# A nanobody against the GOLD domain of mouse transmembrane emp24 domain-containing protein 11

Target sequence: EKCIIEDIPSDTLITGTFKVQQWDIVRHDFLESAPGLGMFVTVTTYNDEVLLSKLYGAQGTFYFTSHSSGEHIICLESNSTQFVSFGGSKLRIHLDIRV

Starting nanobody, numbered sequentially along the chain: QVQLQESGGGLVQPGGSLRLSCAASGFTVSDADMSWVRQAPGEGREWVSYITDDGSLIYYARSVKGRFTIARDNVKNTLYLLMDSLKSDDTAVYYCARGEEDPDGTRQTVHWGQGTQVTVSS

All structures and binding outcomes here are computational predictions, and none has been measured.

## The CDR1 and CDR2 loops

Q: The nanobody's Leu57, in CDR2, rests against the target's Leu55 and Tyr56. What does Leu57Tyr do?

A: Predicted binding is far weaker, and the starting design remains the baseline. The nanobody cannot be placed reliably on the target, so there are no new contacts to interpret. One possibility is that a long, rigid ring does not fit where leucine does.

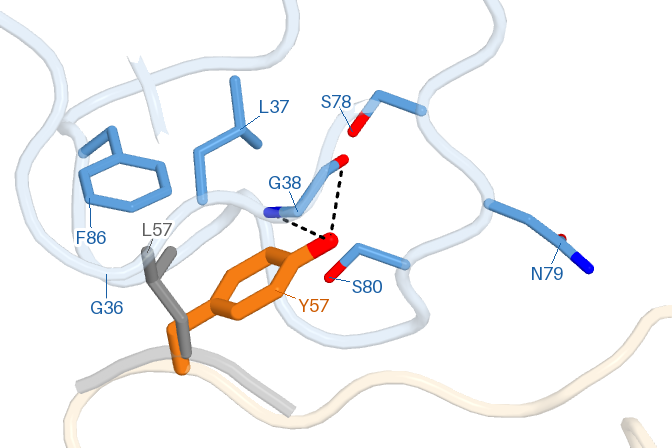
Leu57Tyr near target Gly36, Gly38 and Asn79, with the old binder overlaid on the new pose, the old side chain in gray, the new one in orange and target residues in blue. Each close-up shows one of several predicted models, with close polar atoms joined by dashes; only those that persist from model to model count as bonds in the text.

Q: In CDR1, Asp33 forms a salt bridge with target Lys54. How does Asp33Gln fare?

A: This design ranks far worse and is dropped. Its pose is too uncertain to read. Glutamine removes the negative charge and lengthens the side chain, and either change could be responsible.

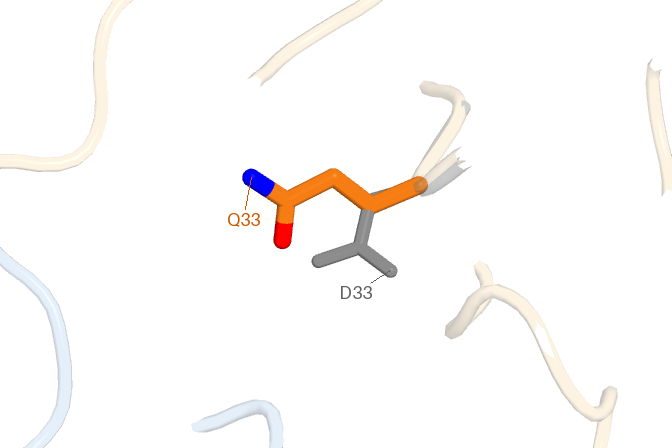
Asp33Gln, with the old binder overlaid on the new pose.

## CDR3 and the target strands around Ser53 and Tyr63

Q: Glu101, in CDR3, also pairs its charge with target Lys54. What happens with Glu101Tyr?

A: The modelled interface improves, and this design becomes the baseline. Tyr101 gives up the salt bridge and lies against target Leu52 and Lys54. Much of a lysine side chain is hydrocarbon, so this pair plausibly makes a good seat for a ring. Farther away, target Asn79 now hydrogen-bonds to the backbone of the nanobody's Ile58 instead of Tyr60.

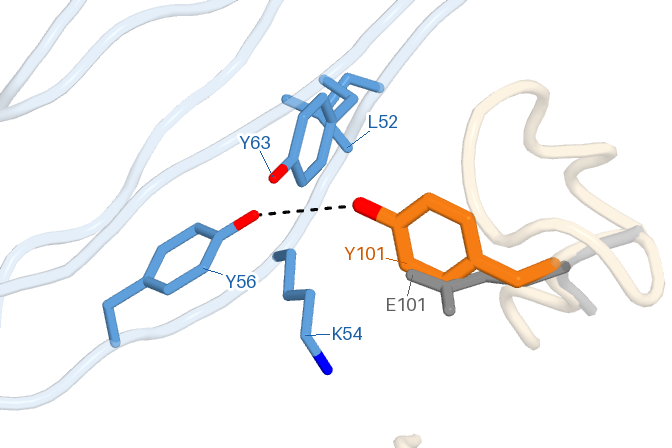
Glu101Tyr among target Leu52, Lys54, Tyr56 and Tyr63.

Q: The nanobody's Gln108 touches target Leu52 and Ser53 and hydrogen-bonds to the Ser53 backbone. What is the effect of Gln108Tyr?

A: Predicted binding is about the same, so Gln108 stays. Tyrosine preserves that hydrogen bond and also reaches target Leu51, while the nanobody's Thr106 loses its backbone-to-backbone bond with target Thr65. The gains and losses may cancel.

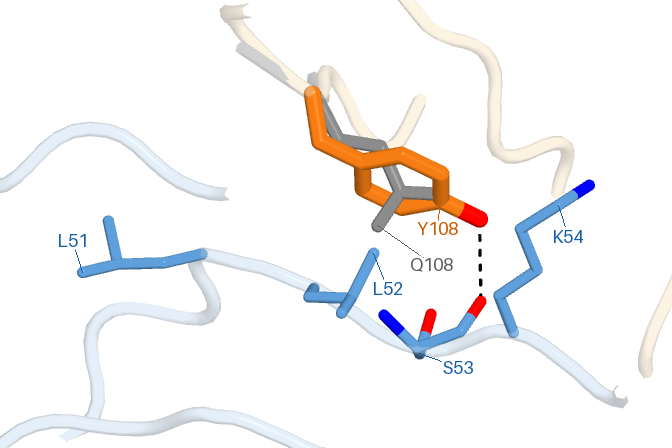
Gln108Tyr beside target Leu51, Leu52, Ser53 and Lys54.

Q: The baseline's Tyr101 sits against target Leu52 and Lys54. How does Tyr101Asp compare?

A: The two rank about equally, and tyrosine is kept. Asp101 forms a salt bridge with target Lys54 as the nanobody's Asp33 loses its own, and the nanobody's Arg107 pairs with target Asp11. Since aspartate matches tyrosine where glutamate falls short, glutamate's drawback may be its length or geometry more than its charge.

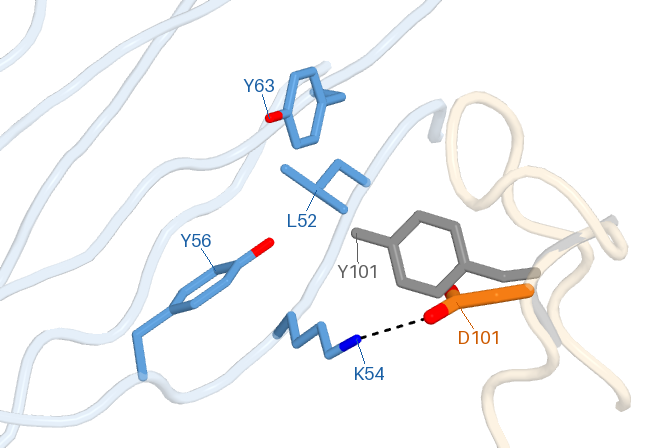
Tyr101Asp with target Leu52, Lys54, Tyr56 and Tyr63.

Q: Thr106 in CDR3 contacts target Leu13 and uses its backbone to hydrogen-bond with target Thr65. What comes of Thr106Leu?

A: The predicted effect is neutral, leaving the baseline as it is. Leucine touches target Leu13 and Tyr63. Its backbone still bonds to Thr65, though the backbone-to-backbone pairing is gone, which may offset the extra nonpolar contact.

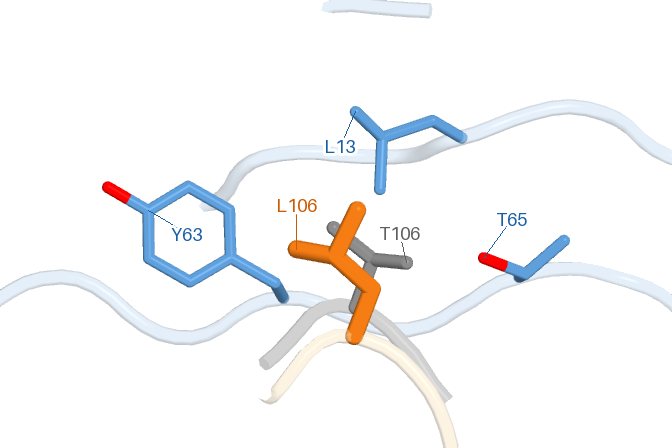
Thr106Leu next to target Leu13, Tyr63 and Thr65.

Q: Gly99, early in CDR3, has no consistent contact with the target. What does adding a side chain through Gly99Gln do?

A: Predicted binding is stronger, and Gln99 joins Tyr101 in the baseline. The glutamine hydrogen-bonds to the backbone and side chain of target Ser53, while the nanobody's Gln108 gains contact with target Leu51 and a bond to the Ser53 side chain. An amide can both donate and accept hydrogen bonds, which likely suits this polar spot. The gain comes despite some losses, including the bridge from the nanobody's Asp33 to target Lys54.

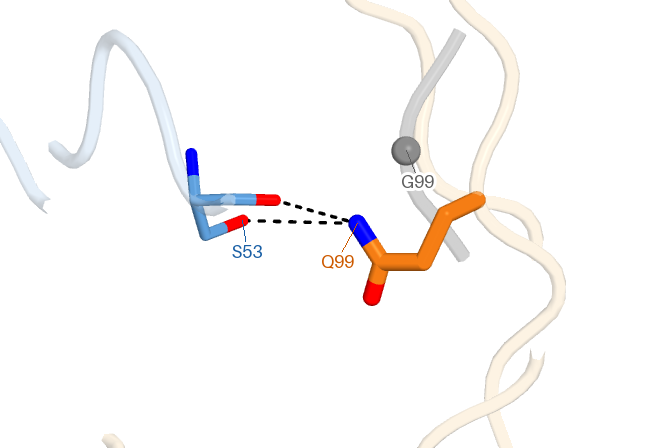
Gly99Gln beside target Ser53.

Q: The nanobody's Gln108 now lies against target Leu51 and Leu52 and hydrogen-bonds with Ser53. How does Gln108Pro turn out?

A: The modelled interface deteriorates, so the mutation is discarded. Proline touches only Leu51, and the nanobody's Gln99 loses its bond to the Ser53 backbone. Proline probably covers too little of this strand, and its constrained backbone may also reshape the loop.

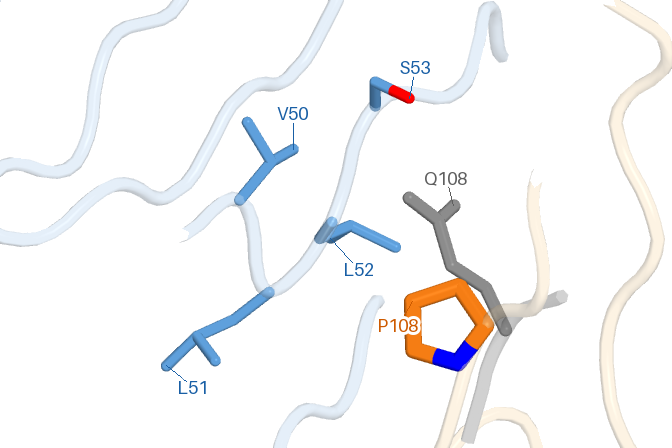
Gln108Pro alongside target Val50, Leu51, Leu52 and Ser53.

Q: Starting from the same glutamine and its contacts with target Leu51, Leu52 and Ser53, what about Gln108Phe?

A: The design ranks level with the baseline, which keeps Gln108. Phenylalanine gives up the hydrogen bonds but spreads across the same stretch of target. Together with the tyrosine result, this suggests that broad packing can stand in for polar contacts here.

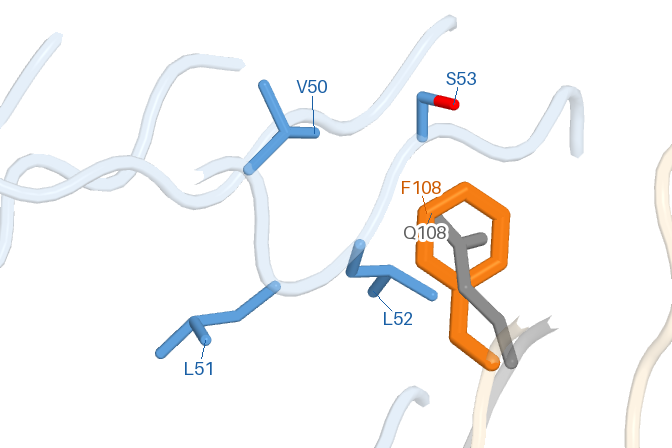
Gln108Phe alongside target Val50, Leu51, Leu52 and Ser53.

Q: With Gln99 present, the nanobody's Tyr101 leans on target Lys54 and bonds to the Ser53 backbone. What does the reversal Tyr101Glu do?

A: It is computed to be unfavorable, and Tyr101 stays. Glutamate restores its salt bridge with Lys54, but the nanobody's Gln99 loses its bond to the Ser53 backbone and Gln108 slips off target Leu51. Glutamate trails tyrosine in both settings, perhaps because making that bridge holds the loop in a less suitable position.

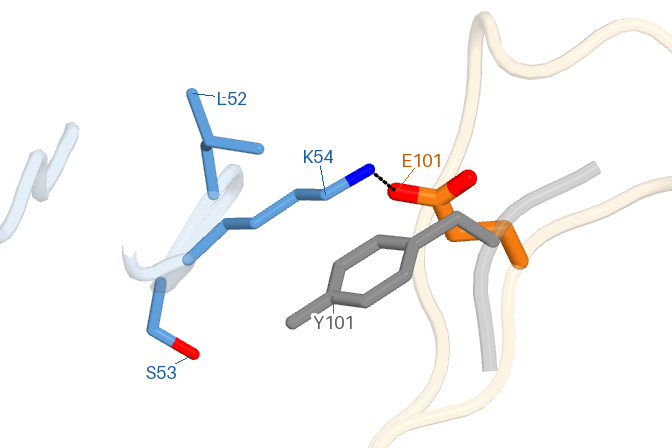
Tyr101Glu near target Leu52, Ser53 and Lys54.

## CDR2 beside target Glu77 and Asn79

Q: The nanobody's Ile58 hydrogen-bonds to target Asn79 through its backbone. How does Ile58Tyr affect the design?

A: Predicted binding hardly changes, and isoleucine is retained. The backbone bond survives, as might be expected of a contact that does not use the side chain. The nanobody's Arg62 gains a salt bridge with target Glu1, without a clear benefit.

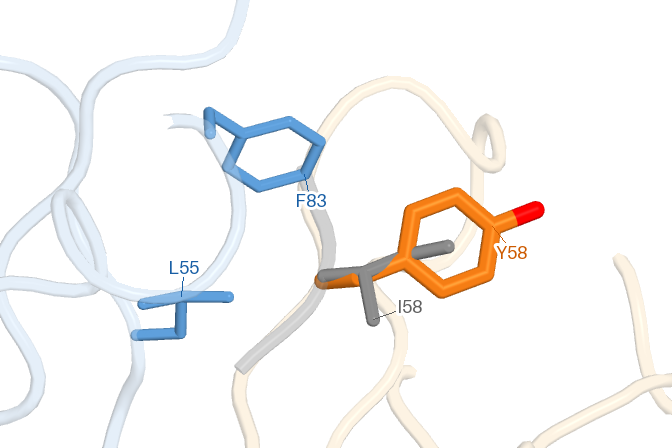
Ile58Tyr with target Leu55 and Phe83.

Q: Next along CDR2, Tyr59 nestles against target Phe40, Leu55 and Glu77 and hydrogen-bonds to Glu77. What follows from Tyr59Trp?

A: The ranking is essentially unchanged, so Tyr59 remains. Tryptophan keeps the packing and extends it to target Asn79, but loses the hydrogen bond. Its larger surface may make up for the missing hydroxyl.

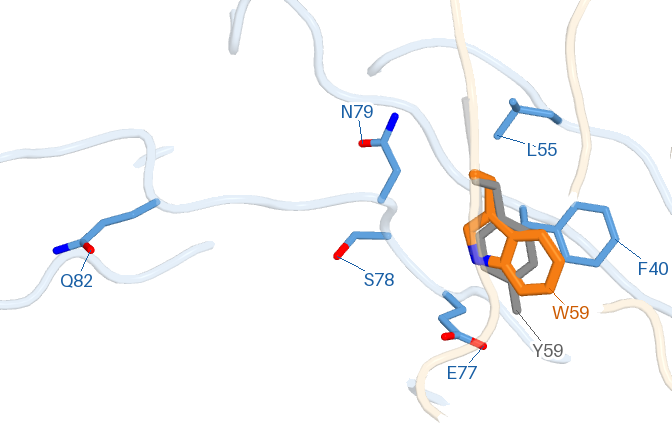
Tyr59Trp among target Phe40, Leu55, Glu77 and Asn79.

## The later half of CDR3

Q: The nanobody's Val110 only grazes target Ser53. What is the result of Val110Thr?

A: The predicted effect is negative, and valine stays. Threonine makes equally little contact, so direct interactions do not explain the result. Other CDR3 contacts disappear, including Gln99 with the target's Ser53 backbone and Thr106 with target Leu13. Replacing a methyl with a hydroxyl may disturb how the loop is supported.

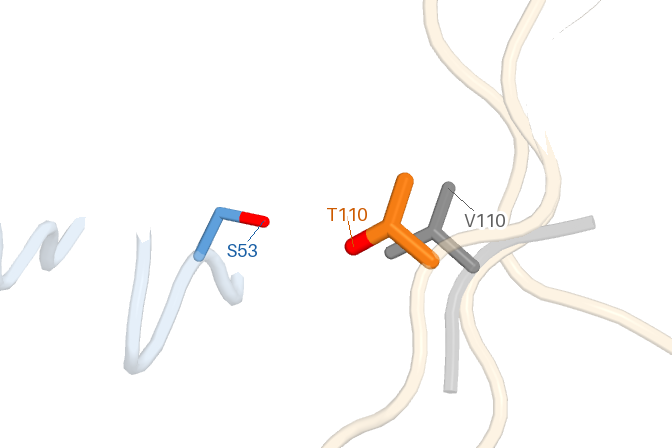
Val110Thr near target Ser53.

Q: In the current baseline, Thr106 touches just target Leu13. What does Thr106His bring?

A: The modelled interface improves slightly, and His106 is carried forward. It contacts target Tyr63 as well as Leu13. Leucine reaches the same pair without a gain, though in an earlier baseline, so the small advantage may come from histidine's flat, polar ring suiting the neighboring tyrosine.

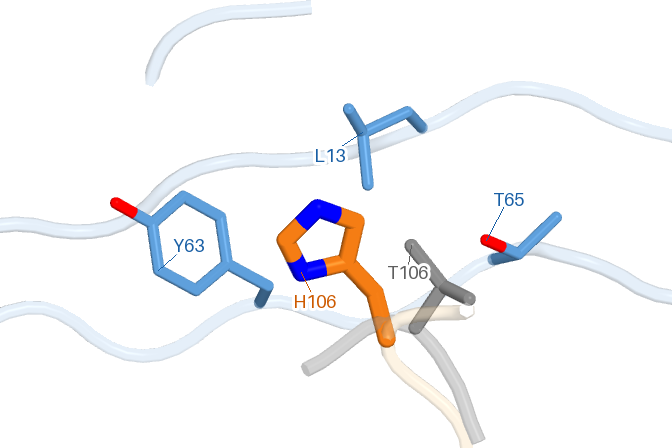
Thr106His next to target Leu13, Tyr63 and Thr65.

Q: With the nanobody's His106 resting on target Leu13 and Tyr63, how does His106Glu fare?

A: Predicted binding is weaker, and the baseline keeps histidine. Glutamate holds on to Leu13 but not Tyr63, and the nanobody's Tyr101 loses touch with target Leu52. A carboxylate is costly to remove from water and is probably a poor match for this largely nonpolar patch.

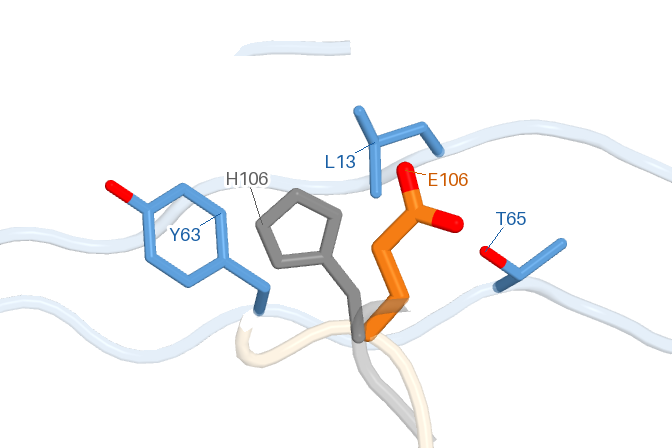
His106Glu next to target Leu13, Tyr63 and Thr65.

## Contacts with target Asn79 and Ser53

Q: Back in CDR2, Ile58 still offers its backbone to target Asn79. What happens with Ile58Gln?

A: The design ranks far worse and is set aside. No trustworthy pose emerges, so contacts cannot explain the drop. Given that tyrosine is tolerated, this position may need a substantially hydrophobic side chain to hold the nanobody's local structure.

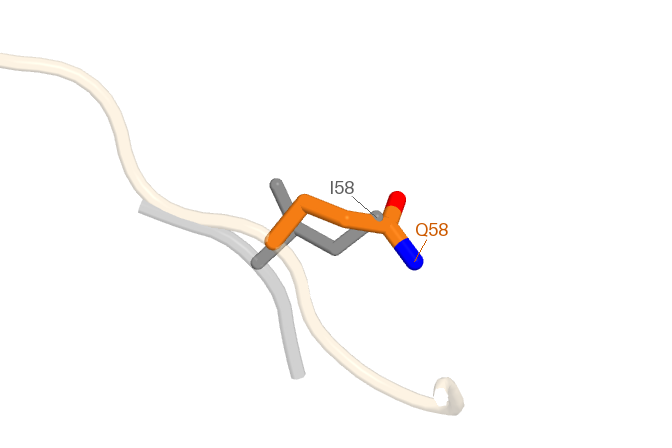
Ile58Gln, with the old binder overlaid on the new pose.

Q: The nanobody's Gln99 hydrogen-bonds to the backbone and side chain of target Ser53. How does Gln99Ile compare?

A: The mutation is computed to be unfavorable, so Gln99 is kept. Isoleucine only brushes Ser53, and its side chain cannot form hydrogen bonds. Glycine and isoleucine both trail glutamine, suggesting that polar reach matters more here than simply filling space.

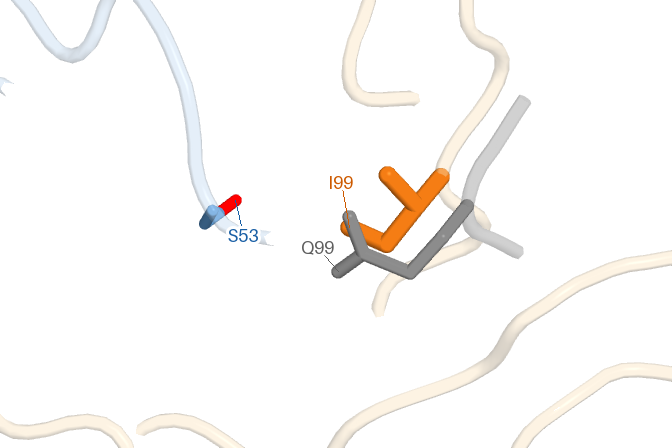
Gln99Ile beside target Ser53.

Q: What does Ile58Leu do at the CDR2 position whose backbone bonds to target Asn79?

A: The predicted effect is negligible, and Ile58 stays. Leucine preserves the backbone bond. Its similarity to isoleucine fits the idea that hydrophobic character matters more here than exact shape.

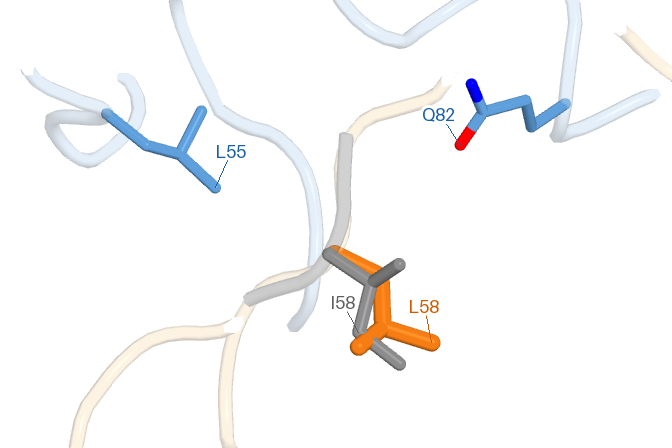
Ile58Leu with target Leu55 and Gln82.

## The whole interface

The best design carries Gly99Gln, Glu101Tyr and Thr106His, all in CDR3. It ranks far better than the starting nanobody, although its interface is predicted with only moderate confidence.

Final sequence: QVQLQESGGGLVQPGGSLRLSCAASGFTVSDADMSWVRQAPGEGREWVSYITDDGSLIYYARSVKGRFTIARDNVKNTLYLLMDSLKSDDTAVYYCARQEYDPDGHRQTVHWGQGTQVTVSS

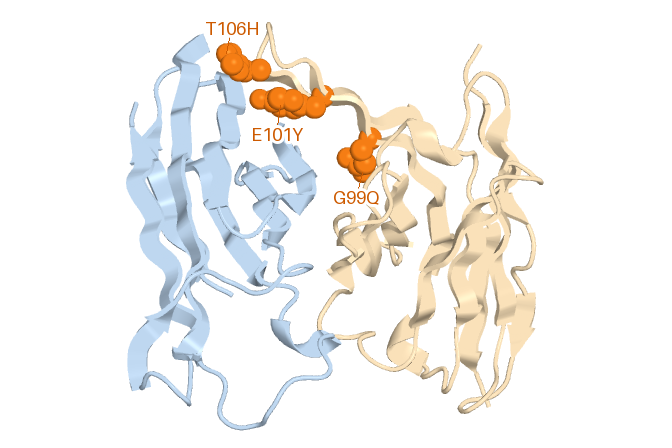
The final complex, with the target in pale blue, the nanobody in pale orange and the side chains from Gly99Gln, Glu101Tyr and Thr106His as orange spheres.

The predictions favor a binder that covers the target strand from Leu51 to Leu55, packing against its side chains while hydrogen-bonding to Ser53. In CDR3, that means glutamine at 99, tyrosine or aspartate at 101, and glutamine or an aromatic residue at 108. Histidine at 106 offers a slight edge beside target Leu13 and Tyr63.

The nanobody's aromatic Trp47, Tyr50 and Tyr59 carry the contact around target Phe40. Of these, only position 59 is varied, and it also accepts tryptophan. Position 58 bonds to target Asn79 through its backbone and tolerates isoleucine, leucine or tyrosine.

The predictions most strongly disfavor tyrosine in place of the nanobody's Leu57, and glutamine in place of Asp33 or Ile58. They also argue against isoleucine at 99, glutamate at 101 or 106, proline at 108 and threonine in place of Val110.